# A minibinder against a pseudomonadotal nucleotidyl transferase domain

The target was a polymerase nucleotidyl transferase domain-containing protein from Pseudomonadota.

Target sequence: MARHHATFSTRSAKRAAEIFVDRLRDRYDVERAILFGSRARGDHRPDSDVDLAIVLRGERQDFIGTKLDMAGIAFDVMLETGLLVQAFPIWGDDLAHPERFANPTLIRAIASEGIGVA

Starting binder: MRRLSRRARRALARFGSALAKLFLDYLADRIDRRLARRGIRPRDVPRTIIDRALARQFEDLADAAAESARRGDDDDFARLFRRARARLARRR

Co-folded model of the target and the binder:
Amino acid sequence: MARHHATFSTRSAKRAAEIFVDRLRDRYDVERAILFGSRARGDHRPDSDVDLAIVLRGERQDFIGTKLDMAGIAFDVMLETGLLVQAFPIWGDDLAHPERFANPTLIRAIASEGIGVA
Amino acid sequence: MRRLSRRARRALARFGSALAKLFLDYLADRIDRRLARRGIRPRDVPRTIIDRALARQFEDLADAAAESARRGDDDDFARLFRRARARLARRR
């Protein structure tokens, strides 16, 4: 019985996330990926972005540079799957500390509604 | 204006028009380079796909700049600015 996958129903969004993370692991030590936003809540449109929080092991790196690397991979995945991944990097235990971010509400939403996907 | 997302409007306000143009041109150049590495001509990709990717990357860049500023990491933004300017100066 596959109880932990009951709410992640779109195979194409899961596939896009898996391809994205697999390629990201060429450059980054990814602990896990967390789906959040409309697709995690189940109120998404077919063309909604795939919102992923990417939990990275190790010391915090250049945030802007990391976002640019992720944007490049997301573009390639969009060409291949038709779905645009919107990735947000989180290092170490920062997910437990929303106050460390410019948008703490986003971090709380990831923590409360997020669904592990890779 | 009504066609811009809330996030895109915030990005424009954060950067101002000159920096917004610089970063949009830089991001468009990055997309073109990724297409070239795959052997894909830009004209062979629907404009809506390119425009969507560009808009999302611009919004994300503005959010990332705000995040770096929140943490006091002025070096991240300065590096981005220098790299964008240098790259675009070398374009034909």

All structures and binding outcomes described here were computational predictions, and none was measured.

## Helix 2 and the target's acidic residues

The first mutant carried R34Q. In helix 2 of the binder, Arg34 had lain against target Gly72, hydrogen-bonded to its backbone and formed a salt bridge with target Asp76. Predicted affinity was essentially unchanged, and the starting design remained the incumbent. Glutamine kept the Gly72 contacts, hydrogen-bonded to Asp76 and reached target Phe75. Binder Arg38 picked up a salt bridge to that aspartate, perhaps compensating for the lost charge.

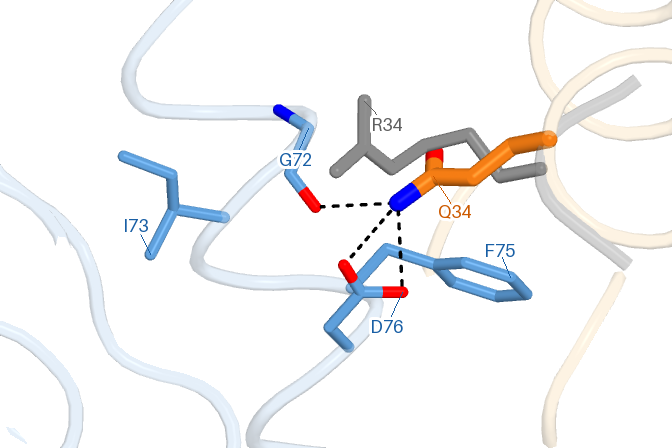
R34Q beside target Gly72, Phe75 and Asp76, with the old side chain gray, the new one orange and target residues blue. Each close-up shows one of several predicted models, with close polar atoms joined by dashes; the text counts only contacts that most of the models share.

Next came R38S with S68M. Binder Arg38 had paired with target Glu80, close to the like charge of target Arg23, while Ser68 in helix 3 had grazed target Phe63 and Ile64. This mutant ranked worse. Ser38 made no lasting contact, and Met68 settled against Ile64 as binder Ala64 lost touch with it. Either the missing salt bridge or crowding by methionine could have been responsible.

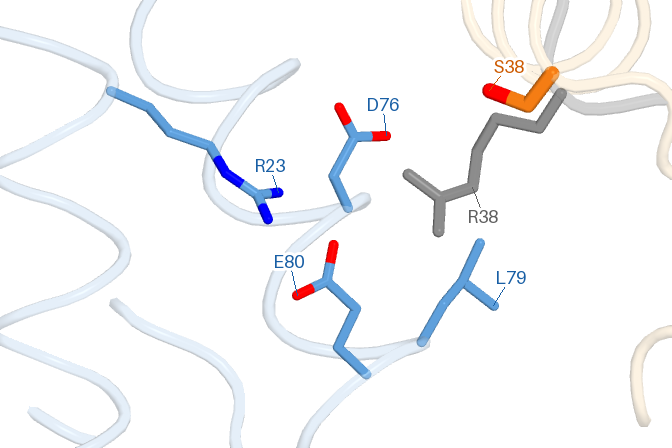
R38S with target Arg23, Asp76, Leu79 and Glu80.

## Around target Lys67 and Ile64

D60S and L80Q were tried together. Binder Asp60, in helix 3, had formed a salt bridge with target Lys67, and Leu80, in helix 4, had rested on target Ile64. Predicted affinity fell sharply, and the binder could no longer be placed reliably. Putting a polar amide against isoleucine was a plausible cause, although the serine's share could not be separated.

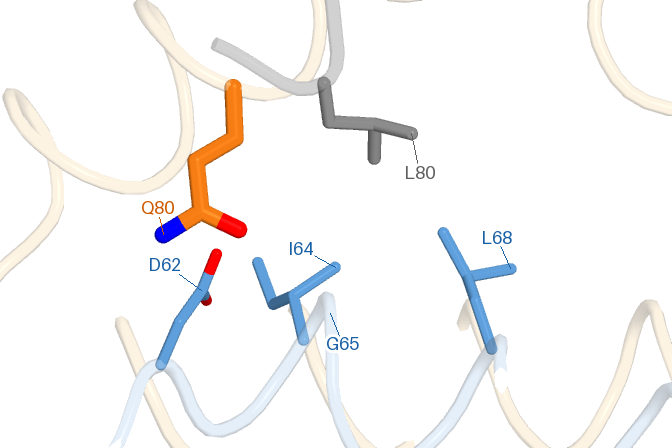
L80Q, overlaid on the incumbent's pose, near target Asp62, Ile64, Gly65 and Leu68.

D60L changed only the binder aspartate paired with target Lys67. The mutant ranked level with the incumbent and was not kept. Leucine still lay against the lysine, whose long aliphatic stem can accept a nonpolar neighbor. Elsewhere, binder Asp76 gained contacts with target Phe63 and the Ile64 backbone, while binder Arg52 let go of target Asp47, Asp49 and Leu84. The Lys67 salt bridge thus seemed dispensable, at least with leucine in its place.

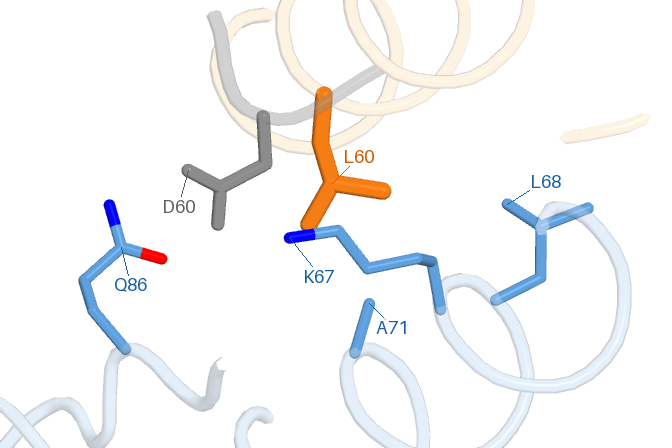
D60L among target Lys67, Leu68, Ala71 and Gln86.

## Helix 3 and the loop around target Ala102

E67F replaced a helix 3 glutamate that had touched target Phe63, Phe101 and Ala102 and hydrogen-bonded to the Ala102 backbone. Predicted affinity fell. The ring reached Phe63 and Ala102 but could not make that bond, and binder Ala64, Arg70 and Arg71 lost contact with target Lys67, Ala102 and Arg60, respectively. Despite its aromatic surroundings, the site apparently needed a polar partner for the backbone.

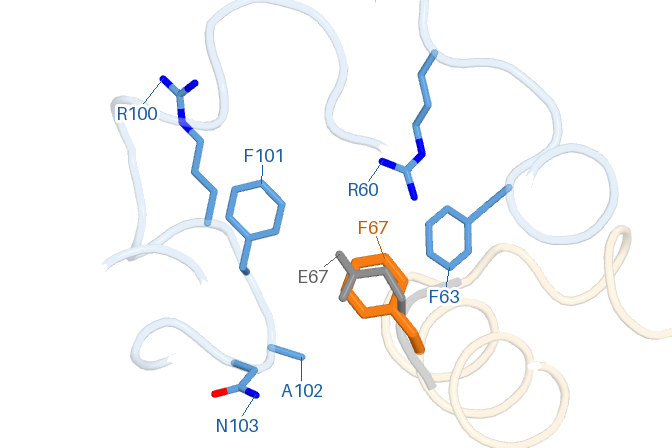
E67F with target Arg60, Phe63 and the Arg100 to Asn103 stretch.

The following mutant combined E67L, at the same backbone-binding glutamate, with I31L, where the binder's helix 2 met target Phe75. It also ranked worse. Leu31 kept the Phe75 contact, whereas Leu67 lay against target Arg100 and Phe101 without a hydrogen bond. Binder Ala64 and Arg70 again lost Lys67 and Ala102. The resemblance to E67F pointed toward position 67, though I31L was never tested alone.

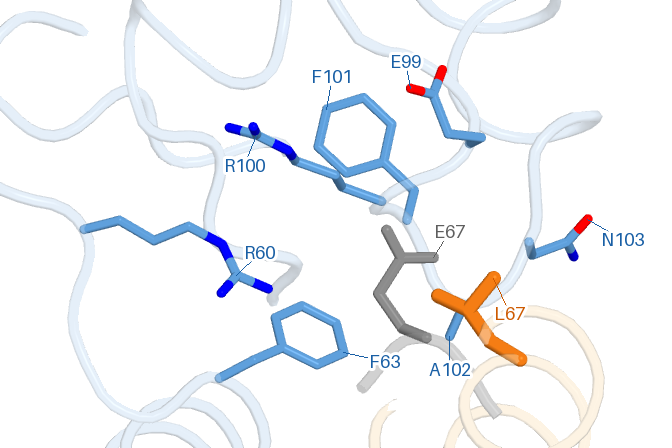
E67L near target Phe63 and the Glu99 to Asn103 stretch.

## Along the target helix from Ile64 to Glu80

R30K was paired with L61F. Binder Arg30 had leaned on target Leu68 and hydrogen-bonded to its backbone, and binder Leu61 had only brushed target Ile64 and Leu68. The mutant ranked far worse and yielded no dependable binding geometry. Lysine may have lacked arginine's reach, or the phenyl ring may have been too bulky between the helices; without a trustworthy structure, neither idea could be checked.

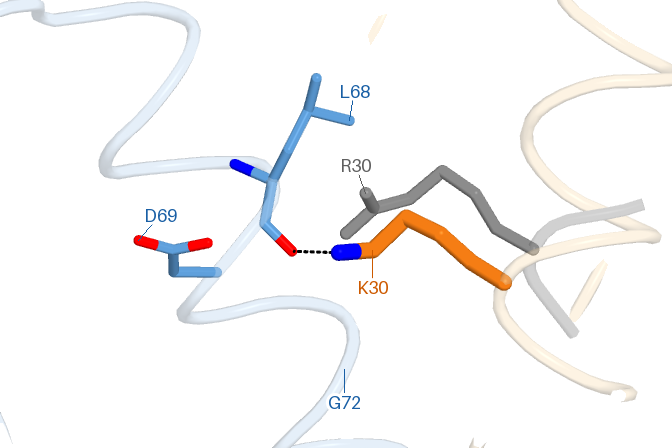
R30K beside target Leu68, Asp69 and Gly72.

R38Y returned to the binder arginine that bridged to target Glu80. Predicted affinity dropped. Tyrosine lay against target Asp76 and hydrogen-bonded to it, leaving Glu80 behind. Since the serine-containing mutant had also lost ground, a positive charge seemed useful here despite the nearby target Arg23.

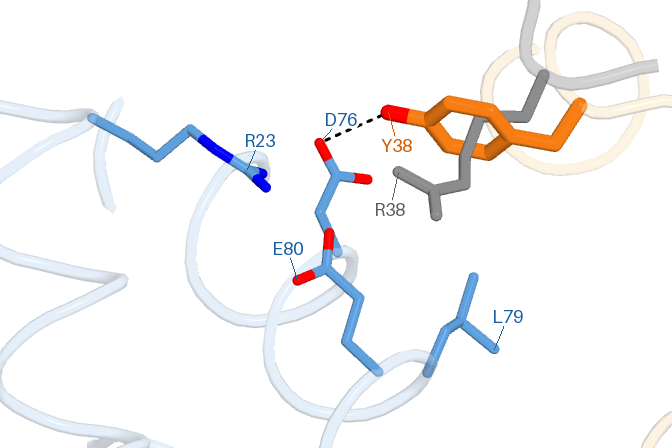
R38Y with target Arg23, Asp76, Leu79 and Glu80.

L27V and F77Q altered binder residues in helices 2 and 4 that had made only glancing contact with target Leu68 and Ile64, respectively. The result was a large fall in predicted affinity. Val27 had no persistent target contact, and Gln77 still skimmed Ile64. Binder Arg34 gained target Phe75, while binder Arg70 lost its bond to the target's Glu99 backbone. These modest shifts hardly explained the loss; the original hydrophobic residues may have supported the binder's own core.

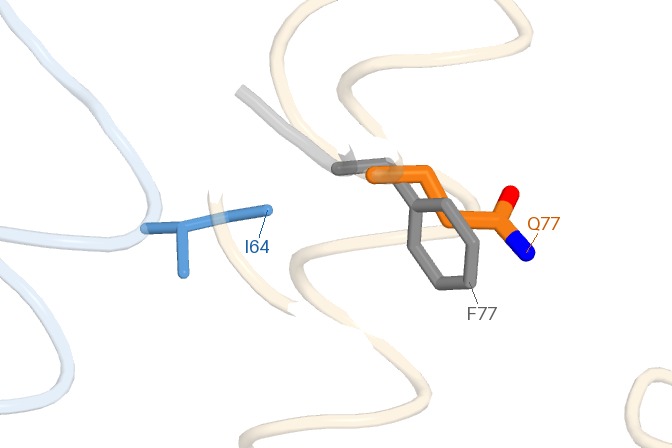
F77Q next to target Ile64.

D76E lengthened an acidic side chain in the binder's helix 4. The aspartate had touched target Ile64 and the like-charged Asp62 and hydrogen-bonded to the target's Phe63 backbone. This mutant ranked better and became the incumbent. Glutamate kept those interactions, lay against Phe63 and also bonded to the Ile64 backbone. The extra methylene probably helped it reach the start of this target helix, where exposed backbone NH groups would welcome a carboxylate.

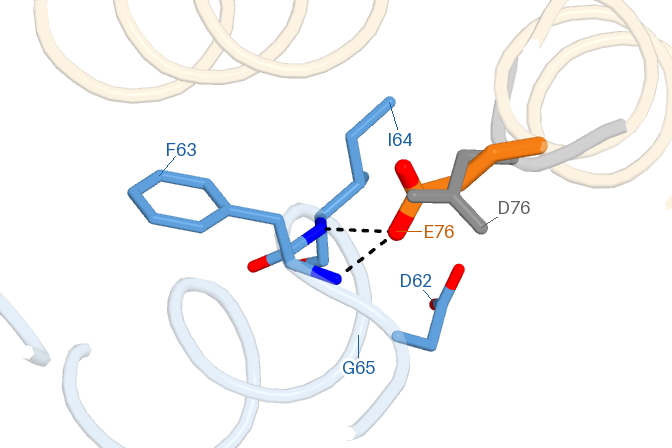
D76E with target Asp62, Phe63, Ile64 and Gly65.

On that background came R7Q with Q57H. Arg7, in the binder's helix 1, had marginally contacted target Gln86, and Gln57, in helix 3, had rested on target Ala71. Predicted affinity went down. Gln7 had no stable contact, while His57 stayed on Ala71 and hydrogen-bonded to its backbone. Binder Glu76 gained a salt bridge with target Arg60, and binder Arg56 lay less closely against target Asp49. New polar interactions did not ensure a gain, and the contacts left the cause unclear.

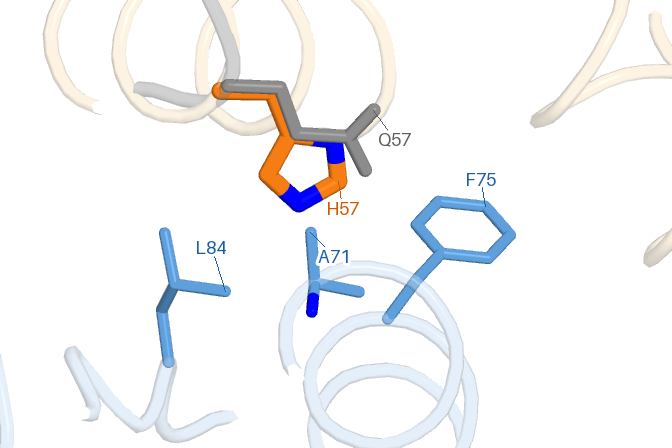
Q57H among target Ala71, Phe75 and Leu84.

Q57T then changed that binder glutamine over target Ala71 by itself. It ranked below the incumbent. Threonine still touched Ala71, so the contacts offered no explanation. A β-branched residue generally suits a helix less well than glutamine, which may have mattered.

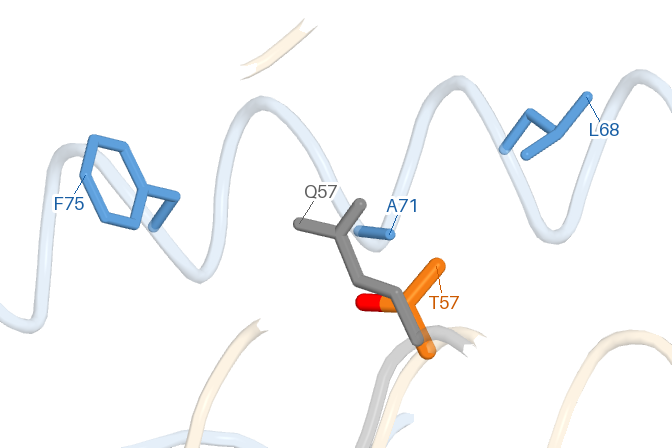
Q57T near target Leu68, Ala71 and Phe75.

## The junction of helices 3 and 4

R70H arrived with D73R. Binder Arg70 had lain against target Phe101 and Ala102 and hydrogen-bonded to the target's Glu99 backbone; Asp73, in the adjoining binder loop, had no regular target contact. Predicted affinity rose, and both replacements joined D76E in the incumbent. His70 preserved the old contacts and added a bond to the Phe101 backbone. Arg73 sat near the like-charged target Arg60, which now formed a salt bridge with binder Glu76. Histidine may have fitted the target loop more closely, or removing Asp73 may have freed Arg60 for Glu76, but neither replacement was isolated.

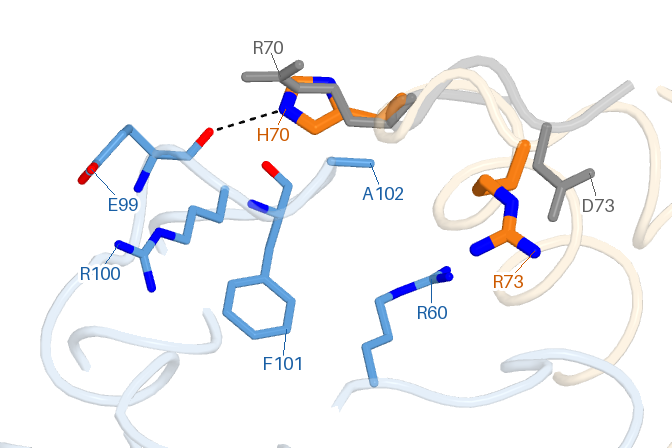
R70H and D73R with target Arg60 and the Glu99 to Ala102 stretch.

L80W enlarged the binder leucine resting on target Ile64. The mutant ranked worse. Tryptophan still touched Ile64, but binder Leu61 and Ser68 lost the contacts they had by then with target Leu68 and Ile64, and Glu76 no longer lay against target Phe63. The indole probably wedged the surfaces apart.

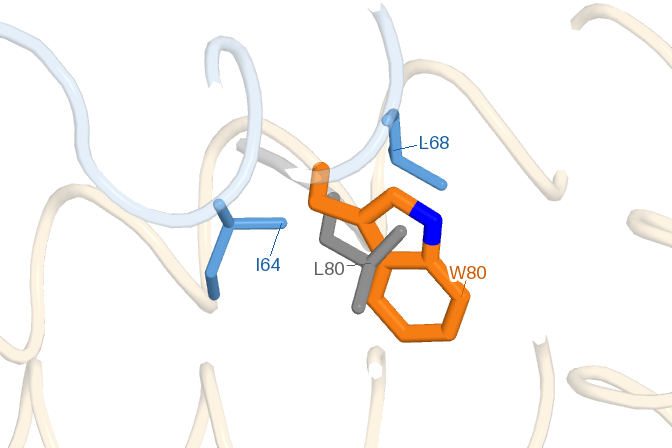
L80W beside target Ile64 and Leu68.

E76D restored the original aspartate, this time alongside R79H. Binder Glu76 had bridged to target Arg60, touched Asp62 through Ile64 and bonded to the Phe63 backbone; binder Arg79 had paired with target Asp62. Predicted affinity declined. The shorter acid retained only its contact with the like-charged Asp62, and His79 made no sustained contact. Binder Glu67 also lost a bond to the target's Asn103 backbone, and binder Arg71 and Arg73 drew away from Arg60. This agreed with the earlier preference for glutamate, although losing the Arg79 salt bridge could also have contributed.

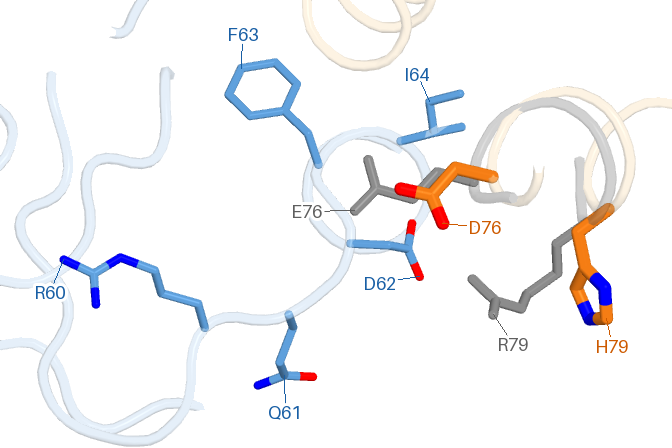
E76D and R79H along target Arg60 through Ile64.

## The target's Phe75, Arg60 and Ile64 surfaces

L35M was combined with R71F. Binder Leu35 had rested on target Phe75. Binder Arg71 had lain against the like-charged target Arg60, paired with target Asp94 and bonded to the target's Arg100 backbone. The ranking hardly moved, and the incumbent stayed. Met35 kept Phe75, and Phe71 lay against Arg60 and Arg100, while binder Ile50 lost Phe75 and His70 lost its bond to target Glu99. Relief of charge repulsion, together with an aromatic face for the arginines, may have offset the lost interactions.

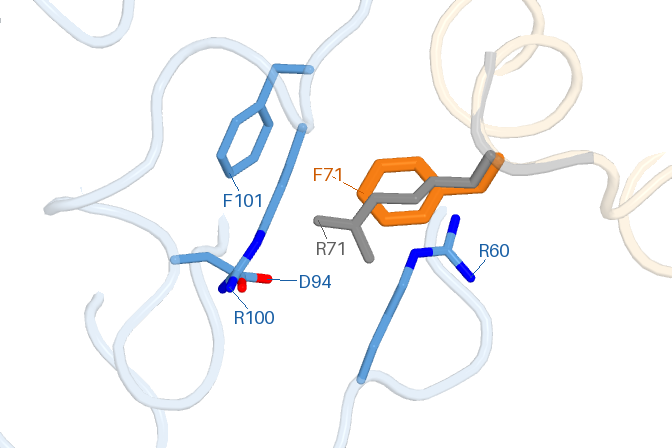
R71F among target Arg60, Asp94, Arg100 and Phe101.

A64L and F77Y both added bulk. Binder Ala64 had nestled among target Phe63, Ile64 and Lys67, and binder Phe77 now rested on Ile64. This mutant ranked worse. Leu64 kept Phe63 and Lys67 but lost Ile64, which Tyr77 still touched. Binder Ile50, Leu61 and Ser68 lost target Phe75, Leu68 and Ile64, respectively. Leucine may have lifted helix 3 off the surface, though the tyrosine hydroxyl could have shared the blame.

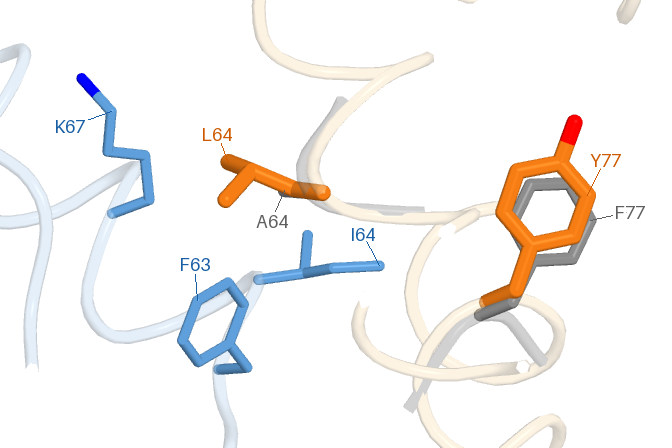
A64L and F77Y around target Phe63, Ile64 and Lys67.

## What the target wants from a binder

The best design carried R70H, D73R and D76E. It ranked far better than the start, and its interface was predicted with confidence.

Final binder: MRRLSRRARRALARFGSALAKLFLDYLADRIDRRLARRGIRPRDVPRTIIDRALARQFEDLADAAAESAHRGRDDEFARLFRRARARLARRR

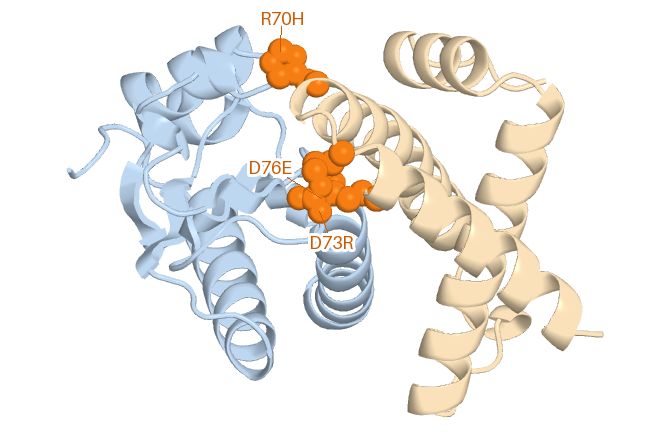
The final complex, with the target pale blue, the binder pale orange and the side chains changed from the start as orange spheres.

The predictions favored a close hydrophobic fit along the target helix bearing Ile64, Leu68 and Phe75. Binder Ile31, Leu35, Ile50 and Ala53 covered Phe75, while Leu61, Ala64, Ser68, Phe77 and Leu80 lined the Ile64 and Leu68 surface. Mutants that enlarged these latter residues, or made position 77 or 80 polar, all ranked worse, though most carried a second replacement. Modest side chains, including leucine at 80, looked safest.

Around that patch, the predictions favored polar groups able to reach the target backbone: glutamate at binder 76 for Phe63, glutamate at 67 for Ala102 and Asn103, and histidine at 70, tested only with Arg73, for Glu99 and Phe101. Binder Arg30 served the Leu68 backbone similarly, and Gln57 was preferred over threonine against target Ala71.

Salt bridges appeared unequal in value. Binder Arg38 was worth keeping for target Glu80, as perhaps was Arg79 for target Asp62, whereas positions 34, 60 and 71 accepted particular neutral residues with little change in predicted affinity. Binder Arg52 and Arg56 faced target Asp49 but were never varied. The features to avoid were hydrophobic replacements for binder Glu67, a shorter acid at 76 and extra bulk over target Ile64.